# Residue swaps in a minibinder against a jacalin-related lectin from Pteria penguin

Target lectin: MGFYVYIVLLSPCLLAMQADAVCTALSESYGGPGGLNRFDENALAKNGDIKEIELLCGRRVTAIRLRYGSVWGTLHGWKSPPGKSCARDWDVGVKVLYTLQPNEYVKGATITYDRFVNSLTLKTNMRQLPKCGKTTGSKTKSIDGRRLKYITGNSGCILDRIQFYWPSW

Starting binder, 67 residues: MGYKIPIKLDGNQNIVAEAPEPKHYVEFLRDNGLSESQIIEQLKSNKELKKYFTDEEIEKIVKEALK

In silico complex, binder last:
Amino acid sequence: MGFYVYIVLLSPCLLAMQADAVCTALSESYGGPGGLNRFDENALAKNGDIKEIELLCGRRVTAIRLRYGSVWGTLHGWKSPPGKSCARDWDVGVKVLYTLQPNEYVKGATITYDRFVNSLTLKTNMRQLPKCGKTTGSKTKSIDGRRLKYITGNSGCILDRIQFYWPSW
Amino acid sequence: MGYKIPIKLDGNQNIVAEAPEPKHYVEFLRDNGLSESQIIEQLKSNKELKKYFTDEEIEKIVKEALK
Repeated sequence: MGFYVYIVLLSPCLLAMQADAVCTALSESYGGPGGLNRFDENALAKNGDIKEIELLCGRRVTAIRLRYGSVWGTLHGWKSPPGKSCARDWDVGVKVLYTLQPNEYVKGATITYDRFVNSLTLKTNMRQLPKCGKTTGSKTKSIDGRRLKYITGNSGCILDRIQFYWPSW
Repeated sequence: MGYKIPIKLDGNQNIVAEAPEPKHYVEFLRDNGLSESQIIEQLKSNKELKKYFTDEEIEKIVKEALK
């Protein structure tokens, strides 16, 4: 009886992608090396669970912003470097606001990417949110069965790369 | 600039979109798997758009955006 429980506890890292996801709560980076504006929302996550998700959805994922409890993070993307205009090379896209219901959380994502975050489809325990971004990247990652706590990454005129923090429970 | 539109994908989803013109909503809905007729029906039932557009204008907007 105790030996059986011990065996179950010893294998948390044997799940698909588990060496990275289960044993390391911060995901791999999805996207490319660009984007001068680094973001890390670990401190913001102390304000509470993610309650709202704002996306700018154009040819790619143009920007993302999250509300943690009652506190909004900044918009990550659509920020011109000095003397430049994002509209010259990029599109602002459609702004889409998702308000999560009580007890709703992001349990997964499907990301396509190459040099940028090309498309993002978030999935909650209650629904699949609309796909953001028209371009299919050459690389694909699908994550499920988690609970998103916060994001990190890099951005500029668009979202260049993103990581998801998926703590174990 | 834009119109704030409640969007239904897979039922009651608490989703609000904002874009400069209605054609951007049409393209977003198409890219998310809705047919022309489904897009027309959703936009015709949208009270915010109905403040500015007739059913006939909505049908024209959708058909032009999907050309």

The site comprises the target's Val94–Thr99 strand, neighbouring Cys57, and loops that include Val92, Gly93 and Arg127–Lys134. The binder pairs a strand with the target's and lays its first helix alongside. All structures and binding effects here come from prediction, not laboratory measurement. Each mutant is built on and compared with the template, the best design so far.

## Q13A and E18D

Should the binder carry Q13A and E18D, its predicted affinity will fall. In the template, the binder's loop residue Gln13 makes a backbone hydrogen bond with target Arg127, and its strand residue Glu18 forms a salt bridge with target Lys95. The shorter Asp may not reach that lysine, but the mutant cannot be placed reliably.

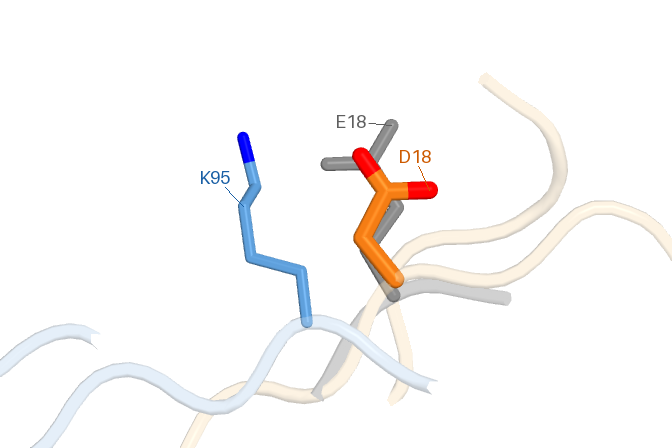
E18D beside target Lys95, with the old side chain gray, the new one orange and the target blue. The close-ups each come from a single predicted structure, whose polar contacts are dashed; the text counts only contacts that most of the models share.

## I15P and E27D

The sequence containing I15P and E27D is predicted to bind more loosely. Binder Ile15 rests against target Tyr98 and Pro130, while Glu27, on the helix, pairs with target Lys134. The mutant's position is uncertain; proline may distort the strand, and Asp shortens the acid's reach.

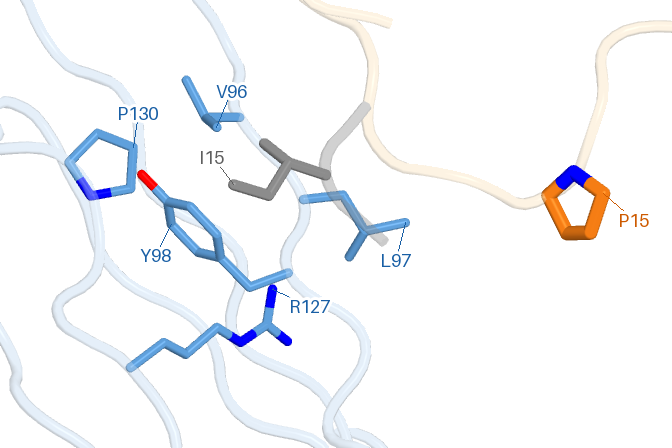
I15P, overlaid on the template's pose, near target Tyr98 and Pro130.

## A17G and N32H

The A17G/N32H variant is a much weaker predicted binder, with no dependable pose. The binder's Ala17 only grazes the target strand, but glycine could loosen its own. Binder Asn32 contacts target Pro130 and hydrogen-bonds to the Lys131 backbone, a fit that a histidine ring may not reproduce.

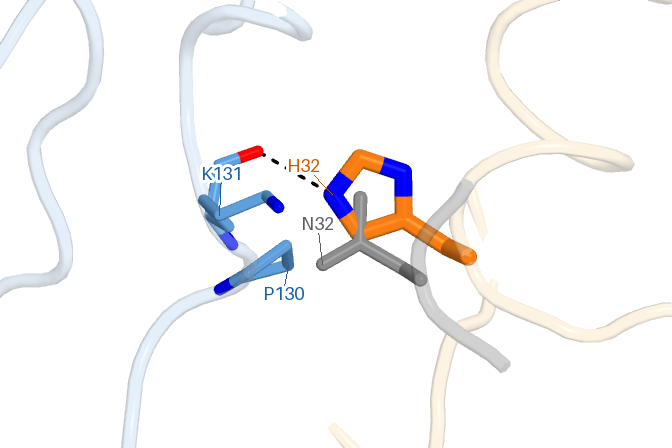
N32H beside target Pro130 and Lys131.

## A17G and E18K

Introduced together, A17G and E18K severely compromise computed affinity. The binding geometry is unresolved, but Lys18 would put a positive charge where the binder's glutamate met target Lys95. Repulsion and a more flexible strand could both contribute.

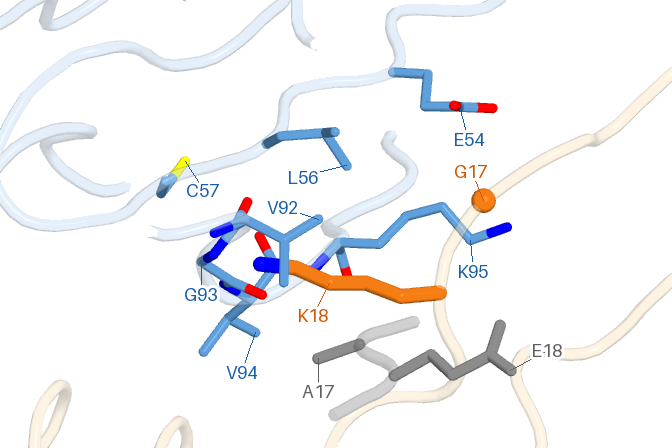
E18K and A17G, overlaid on the template's pose, near target Val94 and Lys95.

## K8Y and Y25F

Following K8Y and Y25F, the binder is expected to bind far more tightly. Its loop position 8 makes no lasting target contact with either side chain. On its helix, Phe25 now meets target Val94, which Tyr25 did not steadily touch. Losing the hydroxyl plausibly suits this nonpolar spot, although neither swap is tested alone. Both enter the template.

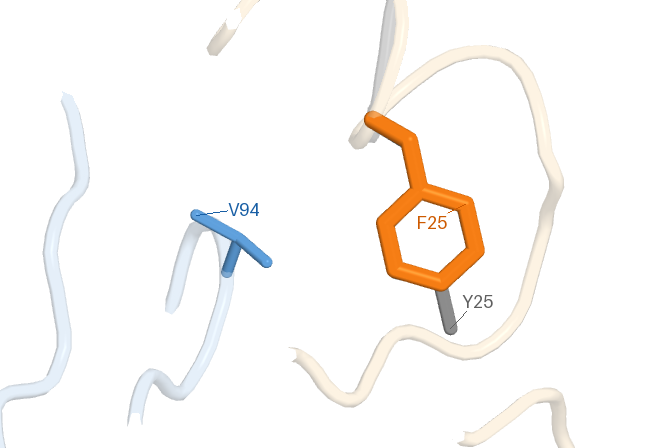
Y25F beside target Val94.

## L9I and H24Y

With L9I and H24Y, predicted affinity rises. Binder Ile9 keeps the contact Leu9 had with target Pro130. Tyr24, on the binder's helix, lies against target Val92 and Gly93, where His24 had no steady partner, so the larger ring may extend the interface. Both swaps are carried forward.

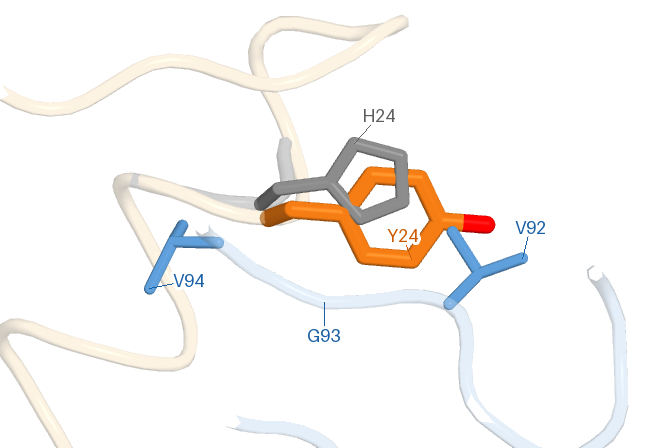
H24Y beside target Val92, Gly93 and Val94.

## A19L and E27Q

The sequence containing A19L and E27Q binds much more loosely in the model, without a trustworthy pose. Binder Ala19 sits against target Val94, where leucine may be too bulky. Gln27 also lacks the charge that paired with target Lys134.

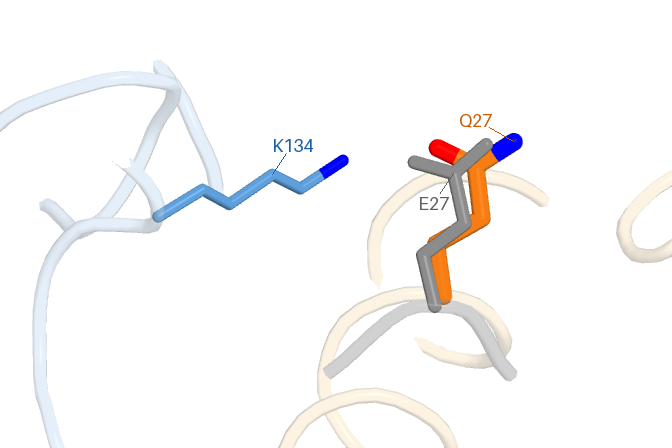
E27Q beside target Lys134.

## A17V and E18D

Set against the template, the A17V/E18D variant is a far weaker predicted binder. Binder Asp18 retains the backbone bond to target Lys95 but loses the salt bridge. Val17 gains contact with target Val94 and Val96, while binder Tyr24 shifts from Gly93 to Val94, Phe25 leaves Val94 and Phe28 leaves Cys57. Added bulk on the strand may displace the helix.

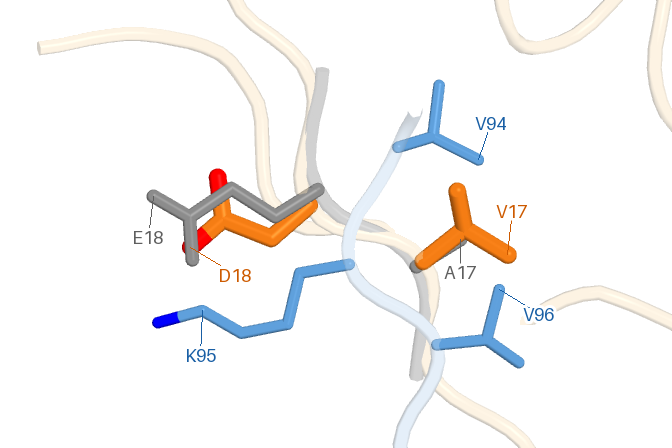
E18D and A17V beside target Val94, Lys95 and Val96.

## V16I and D31N

Introducing V16I and D31N roughly conserves computed affinity. Binder Ile16 keeps the backbone hydrogen bond to target Leu97, and isoleucine, like valine, suits a strand. On the helix, Asn31 bonds to the target's Gly133 backbone and contacts Lys134, which Asp31 only brushed. These additions bring no evident gain, and the template stays.

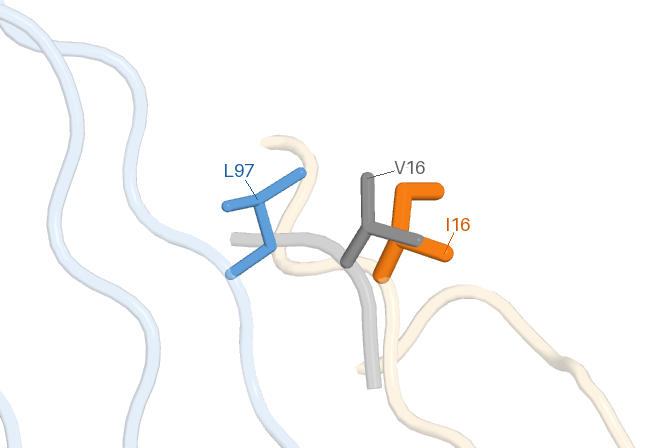
V16I beside target Leu97.

## E18G and F28M

Following E18G and F28M, the binder is expected to bind far less tightly, and its placement is uncertain. Glycine removes the side chain that paired with target Lys95. The binder's Phe28 spans target Cys57, Val94, Val96 and Pro130, a nonpolar patch that flexible methionine may fill less well.

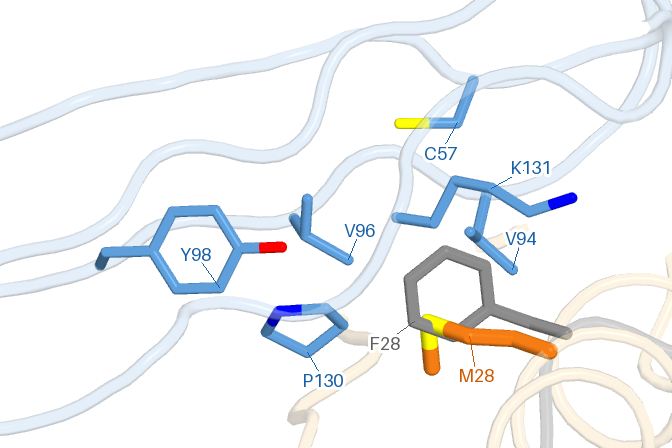
F28M, overlaid on the template's pose, near target Cys57, Val94, Val96 and Pro130.

## V16A and A17K

Should the binder carry V16A and A17K, its predicted affinity will fall steeply. Its position 16 loses the backbone bond to target Leu97, and Ile15 loses target Pro130. Lys17 presses against target Val94 and Val96, a poor setting for a charge. The strand pairing appears to be disturbed.

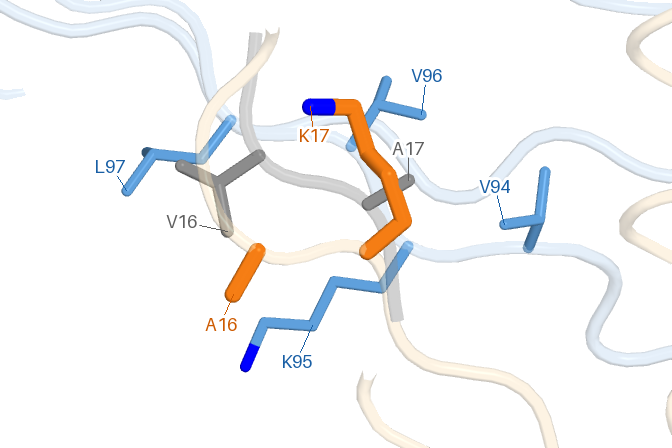
A17K and V16A beside target Val94 through Leu97.

## E18V and F25A

The E18V/F25A sequence is modelled to bind more loosely. Binder Val18 keeps the backbone bond to target Lys95 but cannot form a salt bridge, and Ala25 scarcely reaches target Val94. Binder Glu27 also loses target Lys134. New contacts, including binder Ile7 with Val94, apparently do not compensate.

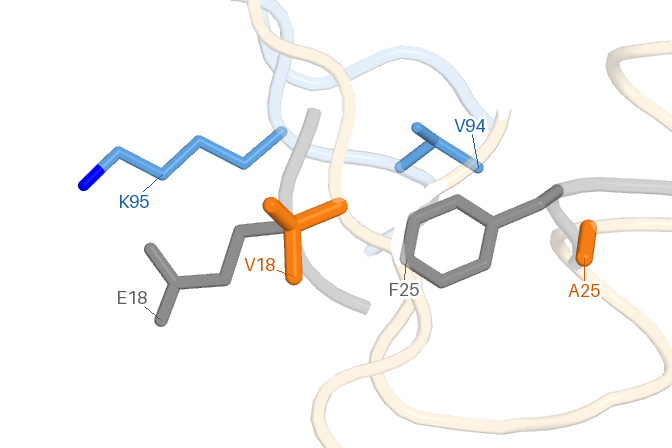
E18V and F25A beside target Val94 and Lys95.

## N12Y and E27L

The N12Y/E27L variant is predicted to be about equivalent to the template, which is retained. In the binder's loop, Tyr12 keeps the bond Asn12 made to the target's Gln128 backbone and trades contact with Arg127 for Gln128 and Pro130. Leu27 gives up the Lys134 salt bridge, and binder Val16 loses its bond to Leu97. Either these losses cost little or new contacts offset them.

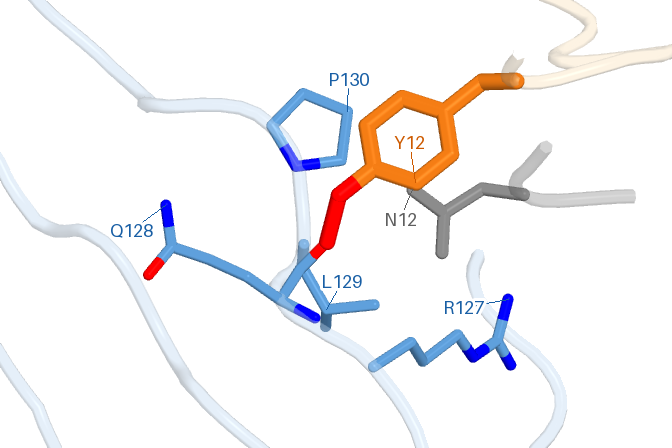
N12Y beside target Arg127 through Pro130.

## E27V and N32V

E27V and N32V together greatly reduce computed affinity. Binder Val27 hardly meets target Lys134, and Val32 keeps Pro130 but loses the hydrogen bond to the Lys131 backbone. Since the E27L mutant tolerates losing the salt bridge, the lost hydrogen bond or valine's poor fit in a helix may matter more.

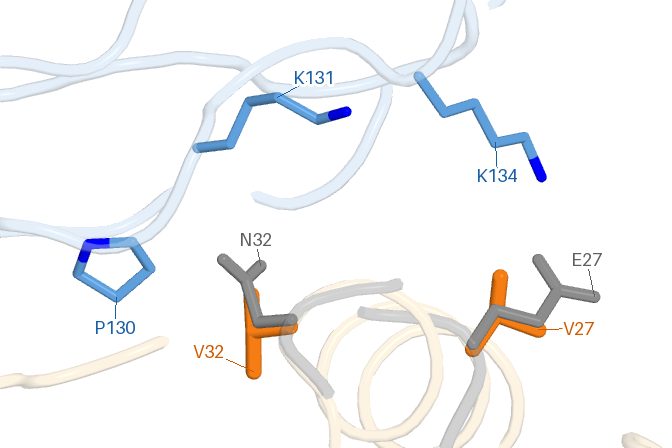
N32V and E27V beside target Pro130, Lys131 and Lys134.

## I9H and E27K

Following I9H and E27K, the binder is expected to bind less tightly. Its His9 still touches target Pro130, though with a more polar surface. Lys27 has no steady target contact and brings like charge toward target Lys134. Either swap could be responsible.

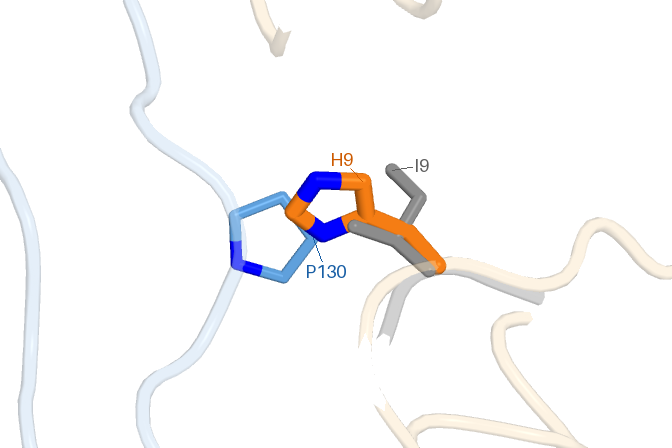
I9H beside target Pro130.

## I9L and I15V

With I9L and I15V, predicted affinity falls sharply. Binder Leu9, the starting residue, still contacts target Pro130. Val15 retains target Tyr98 but loses Val96 and Pro130, suggesting that the extra carbon of isoleucine helps fill the space between them. The reversion at position 9 may also contribute.

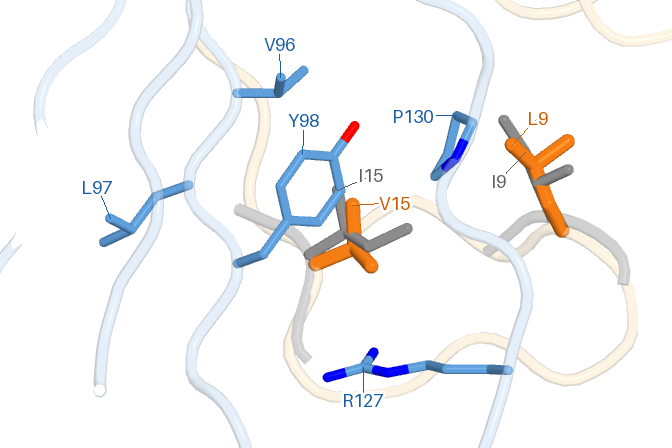
I15V and I9L near target Val96, Tyr98 and Pro130.

## Overall best design

The best design carries K8Y, L9I, H24Y and Y25F. It has a confidently modelled interface and is predicted to bind far better than the starting binder.

Final sequence: MGYKIPIYIDGNQNIVAEAPEPKYFVEFLRDNGLSESQIIEQLKSNKELKKYFTDEEIEKIVKEALK

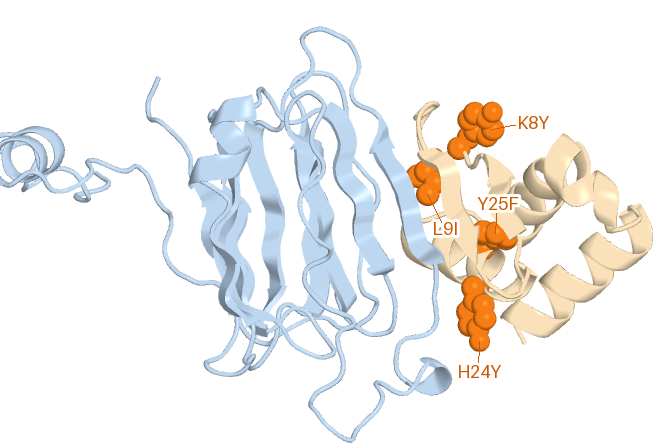
The final complex, target pale blue and binder pale orange, with side chains that differ from the start as orange spheres.

## What the target wants

Because swaps come in pairs, preferences at single positions are inferences. The predictions favor a binder strand whose residues 14, 16 and 18 pair with the backbone of target Thr99, Leu97 and Lys95. That strand does best with Ile15, Val or Ile at 16, small alanines at 17 and 19, and Glu18 to reach Lys95.

On the binder's helix, they favor aromatic rings: Tyr24 over target Val92 and Gly93, Phe25 on Val94, and Phe28 across Cys57, Val94, Val96 and Pro130. Binder Ile9 adds nonpolar cover at Pro130, and Asn32 bonds to the Lys131 backbone. Glu27 complements Lys134 but appears replaceable in at least one context, and positions 12 and 31 show some tolerance.

The predictions disfavor glycine or proline in the strand, bulk at 17 or 19, smaller side chains at 15, 16, 18 or 25, replacing Phe28 or Asn32, and positive charge facing target Lys95 or Lys134.